Substitutions in a minibinder against a bS18 alanine N-acetyltransferase

The starting design is a helical, 93-residue minibinder modelled against the [ribosomal protein bS18]-alanine N-acetyltransferase from Eubacteriales.

Target: MASSVHIIPMSSEQAEAVYALSCECFSTPWSFQSIAGEIKNPHALTLVALREGKVVGYLNVHHVLDEGDVNLIAVRESARREGIATMLMKALFERAENAGISSYMLEVRVSNQAAVSFYTRMGFLEVGLRKGYYQKPEEDALLMKKEL

Starting binder: MKRRFTAKEIKEAMEELLELISKIKDEFFKDLIEEGKELVEELRKYVDKEELSEEDEEKRNELASELIKILLKLLFRYLNPAIAKTRAEGLKI

Predicted complex (target, then binder):
């Protein structure tokens, strides 16, 4: 049986699974209330990746005017390295064309070479630096921007 | 895509940003706070003028757009501090 991945906007049906996945992926995950609350936020978009009806990844952004702020991308550990994050980002960009979004911004630790490589492959370019932006440990943030 | 803002809307956004900034004590936000303050000071040059050239109206609108982006970015991160932590952990792909 071929297994395919589908990208859809998160609804209340996926919120508990997204929360469970976030707890697996992050040491300080968003609360369930924050994740579920994004559904009602007109500035928010959470895309989920489904495989055989199960959440295997998600992406969250906030849109303000013509700009998006990418907050996170997470893929279930057992499903990593299969291009799911790329699928999430490409689905985001396709929706952005229809929504009048002209760019996406993000910050990332300068030491996080894997993330920088991924964002570069997605068309983000380095546009600045915020010194001492991150804590625990203290570290500079690289600012990256993609023009659509 | 270019929404135009009235002087009243801009003044309200400026006041909301300054109020939000006054509540934030975490040094984590220092750069965004400083960007917001600079935009407020720049906008003060435009918002009380009765007449603006088309060029000045466009500049005011651009500054207002940037201020609104900073305001909402600060608001979302202030209301959900875990955003900064997950962004600091980076992507999990």
């Amino acid at each position: 049986m071929a297994s395919s991945v589908h990208i859809i906007p998160m609804s209340s049906e996926q919120a508990e699974a997204v929360y469970a996945l976030s707890c697996e992926c992050f040491s300080t995950p968003w609360s369930f209330q924050s994740i579920a609350g994004e559904i009602k936020n007109p500035h928010a978009l959470t895309l989920v990746a489904l495989r055989e009806g199960k959440v295997v990844g998600y992406l969250n952004v906030h849109h303000v005017l013509d700009e998006g702020d990418v907050n996170l991308i997470a893929v279930r550990e057992s499903a990593r390295r299969e291009g799911i994050a790329t699928m999430l980002m490409k689905a985001l960009f396709e929706r952005a064309e229809n929504a009048g979004i002209s760019s996406y911004m993000l910050e990332v630790r300068v030491s996080n070479q894997a993330a920088v490589s991924f964002y570069t492959r997605m068309g983000f370019l380095e546009v600045g630096l915020r010194k001492g932006y991150y804590q625990k440990p203290e570290e500079d943030a690289l600012l990256m921007k993609k023009e659509l | 895509m270019k929404r135009r803002f009235t002087a009243k809307e801009i003044k309200e956004a400026m006041e909301e940003l300054l109020e939000l900034i006054s509540k934030i004590k975490d040094e984590f936000f220092k750069d965004l706070i400083e960007e917001g303050k600079e935009l407020v000071e720049e906008l003060r040059k435009y918002v009380d003028k009765e007449e603006l050239s088309e060029e000045d109206e466009e500049k005011r609108n651009e500054l207002a757009s940037e201020l609104i982006k900073i305001l909402l970015k600060l608001l979302f991160r202030y209301l959900n501090p875990a955003i900064a932590k997950t962004r600091a952990e980076g992507l999990k792909i």

Binder helix 3 lies across the target's H62, V64 and L65 and pairs basic side chains with its acidic D66, E67, D69 and E107. Helix 4 sits against target F26, W30 and N71, and the tail reaches a hydrophobic patch around target F118. All structures and binding effects here come from computation, not from experiment.

The first variant is M1->S/F28->Q/F76->Y. Binder M1 touches target D66, F28 rests on target Y133, and F76 lies against target H43 and H62. Predicted binding goes up, making this the best design so far. S1 has no steady contact and Q28 stays on Y133, while Y76 keeps the histidines and adds a hydrogen bond to target N41. A hydroxyl plausibly suits that polar edge, though its contribution is not isolated.

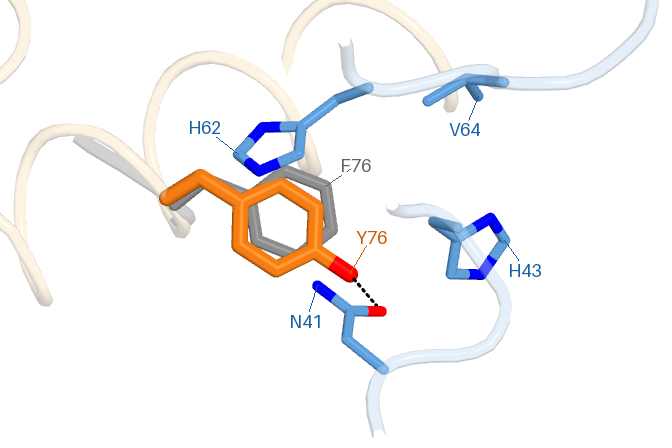
F76->Y beside target N41, H43, H62 and V64, with the old side chain gray, the new one orange and target residues blue. These views use one predicted model apiece and draw its polar contacts as dashes; the text counts only contacts that most of the models share.

Next is S65->K/T86->M/A88->I. Binder S65 grazes target L65, T86 touches target F26 and L72 and hydrogen-bonds to W30, and A88 meets target R109 and Y134. For this variant, the predicted strength of binding shrinks sharply. No reliable pose emerges, so there are no new contacts to read. Larger side chains may not fit where helix 4 approaches the target.

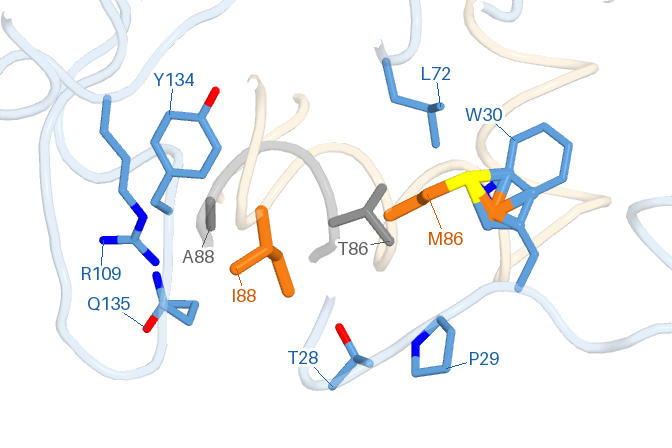
T86->M and A88->I among target T28, W30, L72, R109 and Y134.

I83->L changes a helix 4 residue that rests on target W30 and N71. With it engineered in, the target is expected to find the binder a much looser partner. Leucine touches the same residues. Binder K73 loses its salt bridge to target E107, but hydrogen bonds appear elsewhere, so the contacts do not explain the drop.

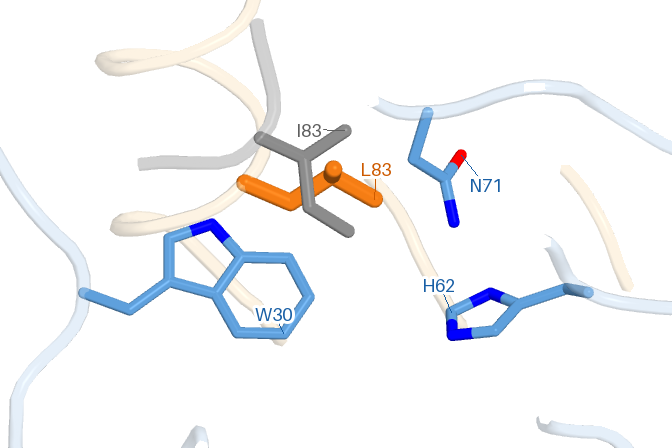
I83->L near target W30, H62 and N71.

R77->M replaces the helix 3 arginine that forms salt bridges with target D69 and E107 and a hydrogen bond with Y133. Carrying it, the binder is predicted to be weaker than the best design so far. Methionine only brushes Y133, and the likely cost is that a neutral side chain cannot pair with the carboxylates.

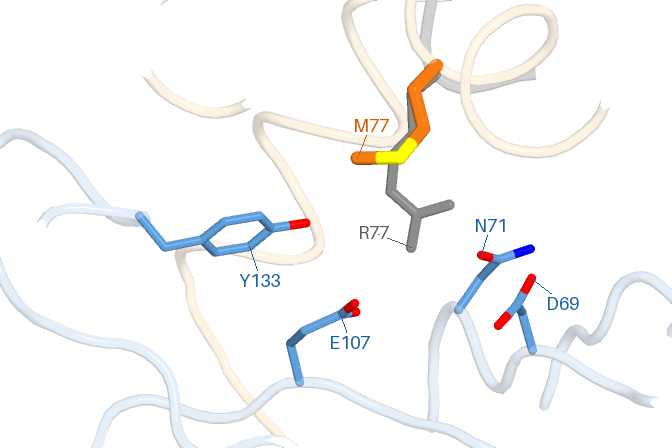
R77->M with target D69, N71, E107 and Y133.

In K73->S/R87->K/K92->G, three basic residues change. Binder K73 pairs with target E107, R87 hydrogen-bonds to the target backbone at V70, N71 and E107, and K92 lies along target C25, F26 and A74 with a backbone bond to V75. Computationally, this variant binds very unfavorably compared with the best design so far. The pose shifts, S73 lets go and G92 hardly touches the target, while K87 forms a salt bridge with E107. Stripping the long side chains from 73 and 92 may be responsible, but the effects cannot be separated.

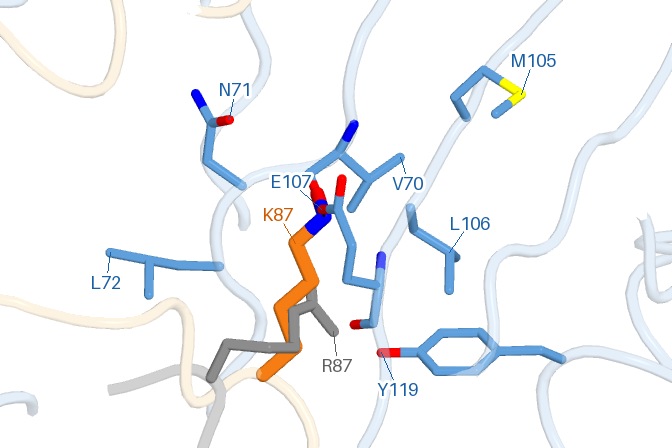
R87->K among target V70, N71, E107 and Y119.

I83->K/R87->K/L91->V alters helix 4 and the tail. Binder I83 sits on target W30 and N71, R87 on target N71 and E107, and L91 on target A115 and F118. Modelled binding goes down steeply. K83 pairs with target E38, K87 pairs with target D69 and E107, and V91 touches target I73, A115 and Y119 but not F118. Binder A82 slips off W30, and T86 loses its hydrogen bond there. The added salt bridges apparently cannot make up for a poorer fit around these aromatic residues.

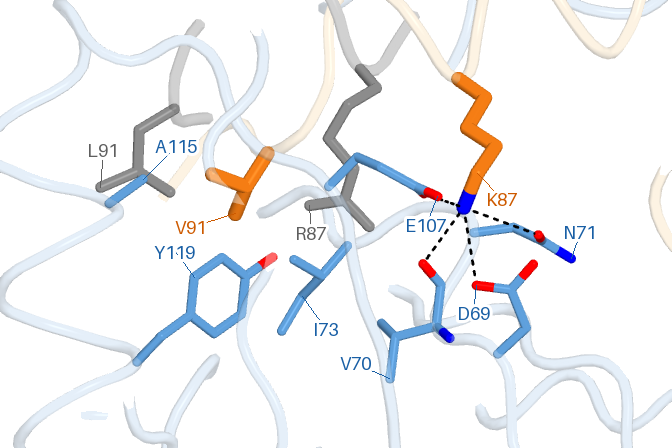
R87->K and L91->V with target D69, I73, E107, A115 and Y119.

R77->N returns to the binder arginine paired with target D69 and E107. For this variant, the computed strength of binding shrinks greatly. Asparagine holds no steady contact. It is polar but short and uncharged, so together with the methionine result it suggests that this position needs reach and positive charge.

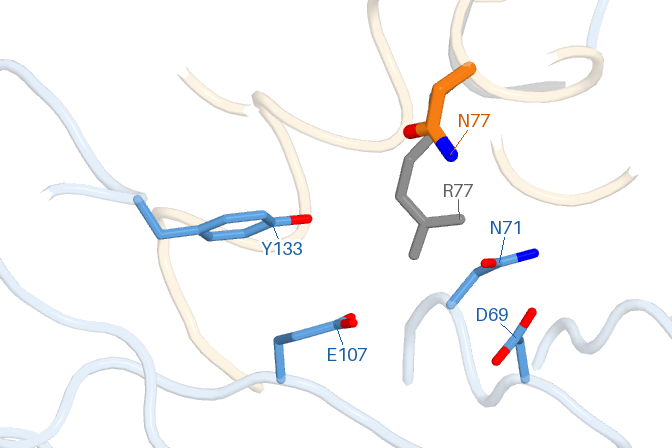
R77->N with target D69, N71, E107 and Y133.

L72->I changes the binder's helix 3 leucine lying on target H43 and V64. The target is predicted to find this binder a tighter partner, and the substitution is carried forward. Isoleucine keeps the same neighbors, while binder F29 gains contact with target Y133 and R77 hydrogen-bonds to target N71. The different branching may settle the helix better, although the local contacts show no clear cause.

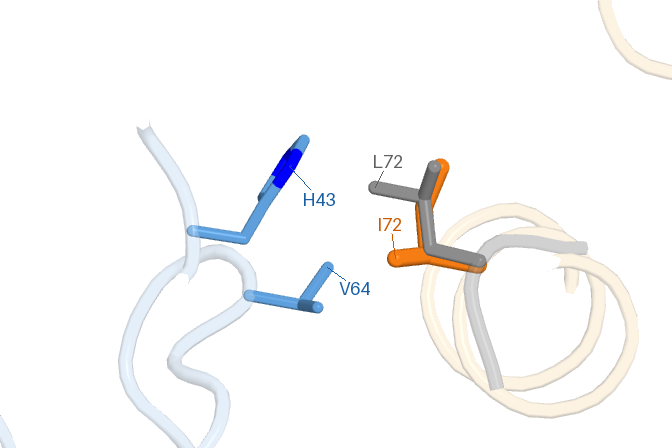
L72->I against target H43 and V64.

On that background comes L71->Y/I72->F/R87->K. Binder L71 has no steady target contact, I72 touches target H43 and V64, and R87 hydrogen-bonds to target Y119 and the backbone of V70, N71 and E107. Carrying these substitutions, the binder is predicted to be stronger, and it becomes the best design so far. Y71 stays off the target, F72 keeps H43 and V64, and K87 retains the V70 bond while forming a salt bridge with E107. A broader ring at 72 or the charge pair at 87 could help, but neither is tested alone.

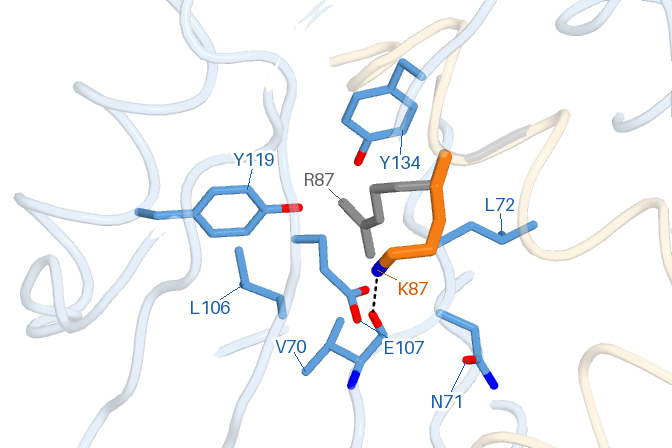
R87->K near target V70, N71, E107, Y119 and Y134.

Y76->E replaces the binder ring that hydrogen-bonds to target N41 and H43 and leans on H62. Computationally, it binds unfavorably compared with the best design so far. Glutamate still reaches N41 and H62, but it gives up H43 and sits close to target E38. Lost ring contact and charge repulsion probably both contribute.

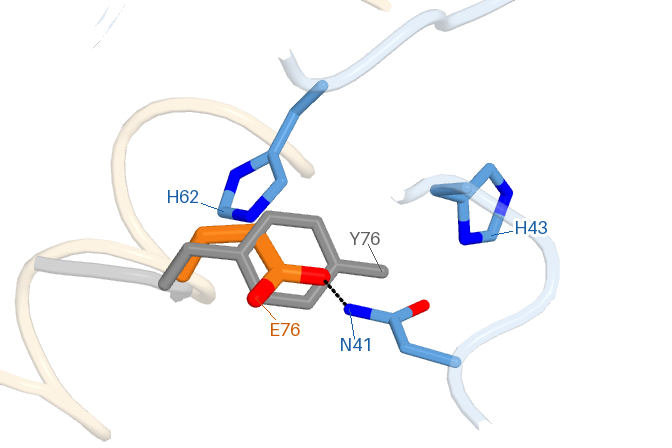
Y76->E beside target N41, H43 and H62.

N80->D changes a binder loop residue that only skims target W30 and S34. Predicted binding goes down a long way. Aspartate gains a hydrogen bond to S34, yet binder Y76 loses its packing against target N41 and H43, and F29 leaves target Y133. A negative charge may unsettle the fit on this acidic face, though the local contacts do not show how.

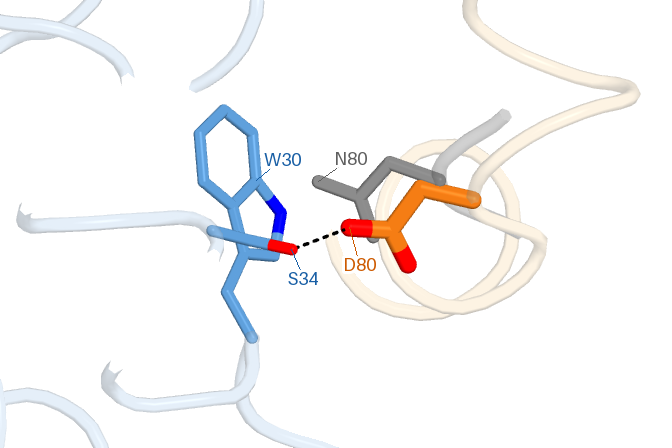
N80->D near target W30 and S34.

Q28->K/Y76->W/K87->R spans three sites. Binder Q28 hydrogen-bonds to the backbone of target Y133, Y76 bonds to target N41 and H43, and K87 engages target V70, N71 and E107. For this variant, the expected strength of binding shrinks markedly. K28 barely reaches Y133, and W76 covers target H43, H62 and V64 without tyrosine's hydrogen bonds. R87 pairs with target D69 and E107, which hints that the losses at 28 and 76 matter, without clearing arginine of blame.

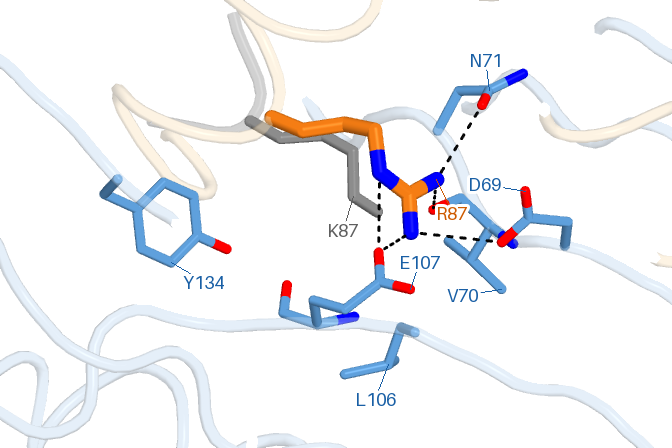
K87->R among target D69, V70, N71 and E107.

The next variant is F72->Y/A82->P/I93->V. Binder F72 rests on target H43 and V64, A82 on target W30, and I93 on target A85 and F118, with a backbone bond to R81. The target is predicted to find this a far looser partner. The pose shifts, Y72 hydrogen-bonds to target N41, P82 loses W30, and V93 merely grazes R81. Proline may distort helix 4, and valine may be too short to anchor the tail.

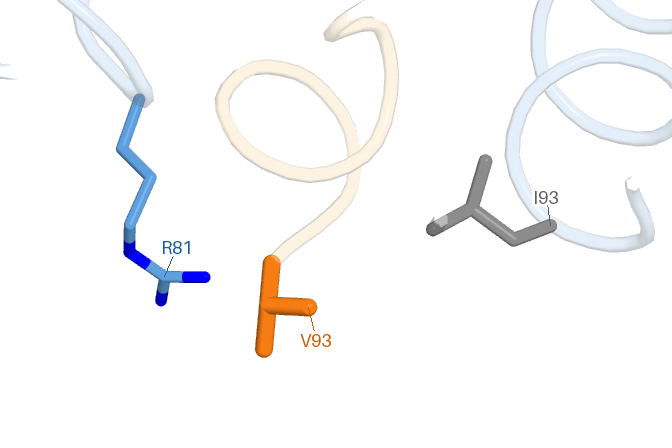
I93->V near target R81, with the old binder laid onto the new pose.

With S65->V/R77->M/L91->R, the starting contacts are binder S65 skimming target L65, R77 pairing with target D69 and E107, and L91 nestling among target I73, A115, F118 and Y119. Carrying these changes, the binder is expected to be much weaker than the best design so far. V65 settles against L65 and M77 against target Y133, but the salt bridges at 77 vanish and R91 only brushes target N112. Emptying the hydrophobic site likely adds to the penalty already seen for methionine at 77.

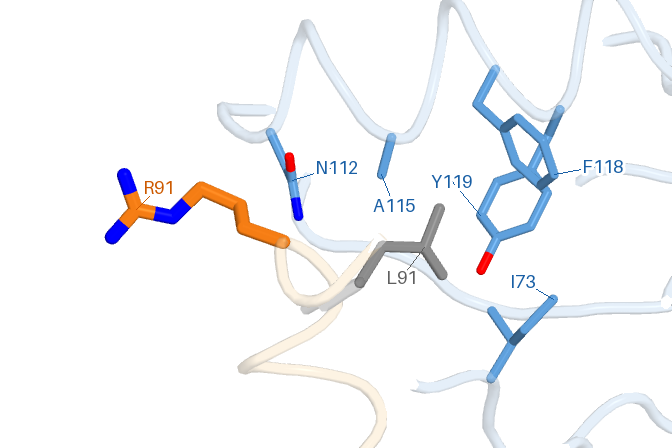
L91->R with target I73, N112, A115, F118 and Y119.

R3->M/K73->N/K92->F replaces binder R3, which touches target L65, K73, which lightly meets target E67, D69, M105 and E107, and K92, which lies on target C25, F26 and A74. Computationally, this variant binds less favorably than the best design so far. M3 and N73 make only glancing contact, while F92 keeps lysine's contacts and adds target R80. Binder F72 and Y76 both lose target H43. That loss, or the reduced positive charge, could account for the result.

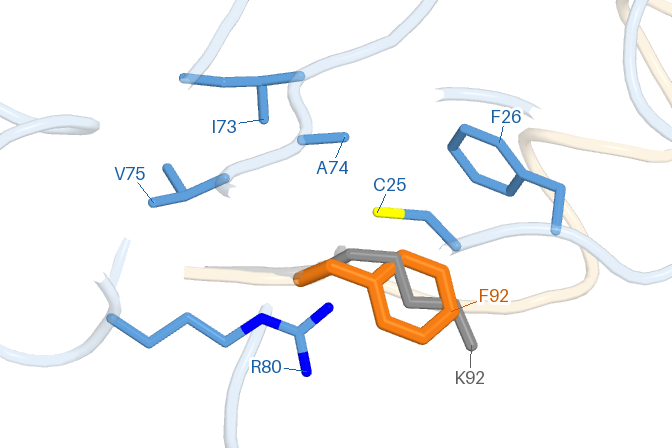
K92->F among target C25, F26, A74, V75 and R80.

The best design overall is M1->S/F28->Q/L71->Y/L72->F/F76->Y/R87->K relative to the start. It is predicted to bind far better than the starting design, and its interface is modelled with confidence.

Final binder: SKRRFTAKEIKEAMEELLELISKIKDEQFKDLIEEGKELVEELRKYVDKEELSEEDEEKRNELASELIKIYFKLLYRYLNPAIAKTKAEGLKI

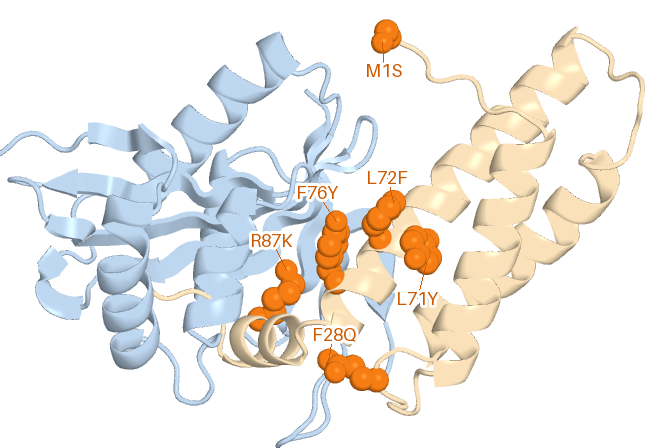
The final complex, with the target pale blue, the binder pale orange and side chains that differ from the start as orange spheres.

For this target, the predictions favor long, positive side chains facing its D69 and E107. Arginine at binder 77 has the clearest support, and the best design adds lysine at 87. Against target N41, H43, H62 and V64, they favor a hydrophobic residue at binder 72, isoleucine or phenylalanine, and tyrosine at 76 for its ring and hydroxyl. Near target W30, they favor isoleucine at binder 83, where even leucine does poorly, and asparagine over aspartate at 80.

Evidence from combined substitutions is less certain, but it favors compact residues at binder 82, 86 and 88, leucine at 91 and isoleucine at 93 against target F118, and a long side chain such as lysine at 92. The predictions argue against neutralizing binder 77 or putting acids at 76 or 80, and more tentatively against bulk or proline in helix 4 and against shortening or charging the tail's hydrophobic anchors.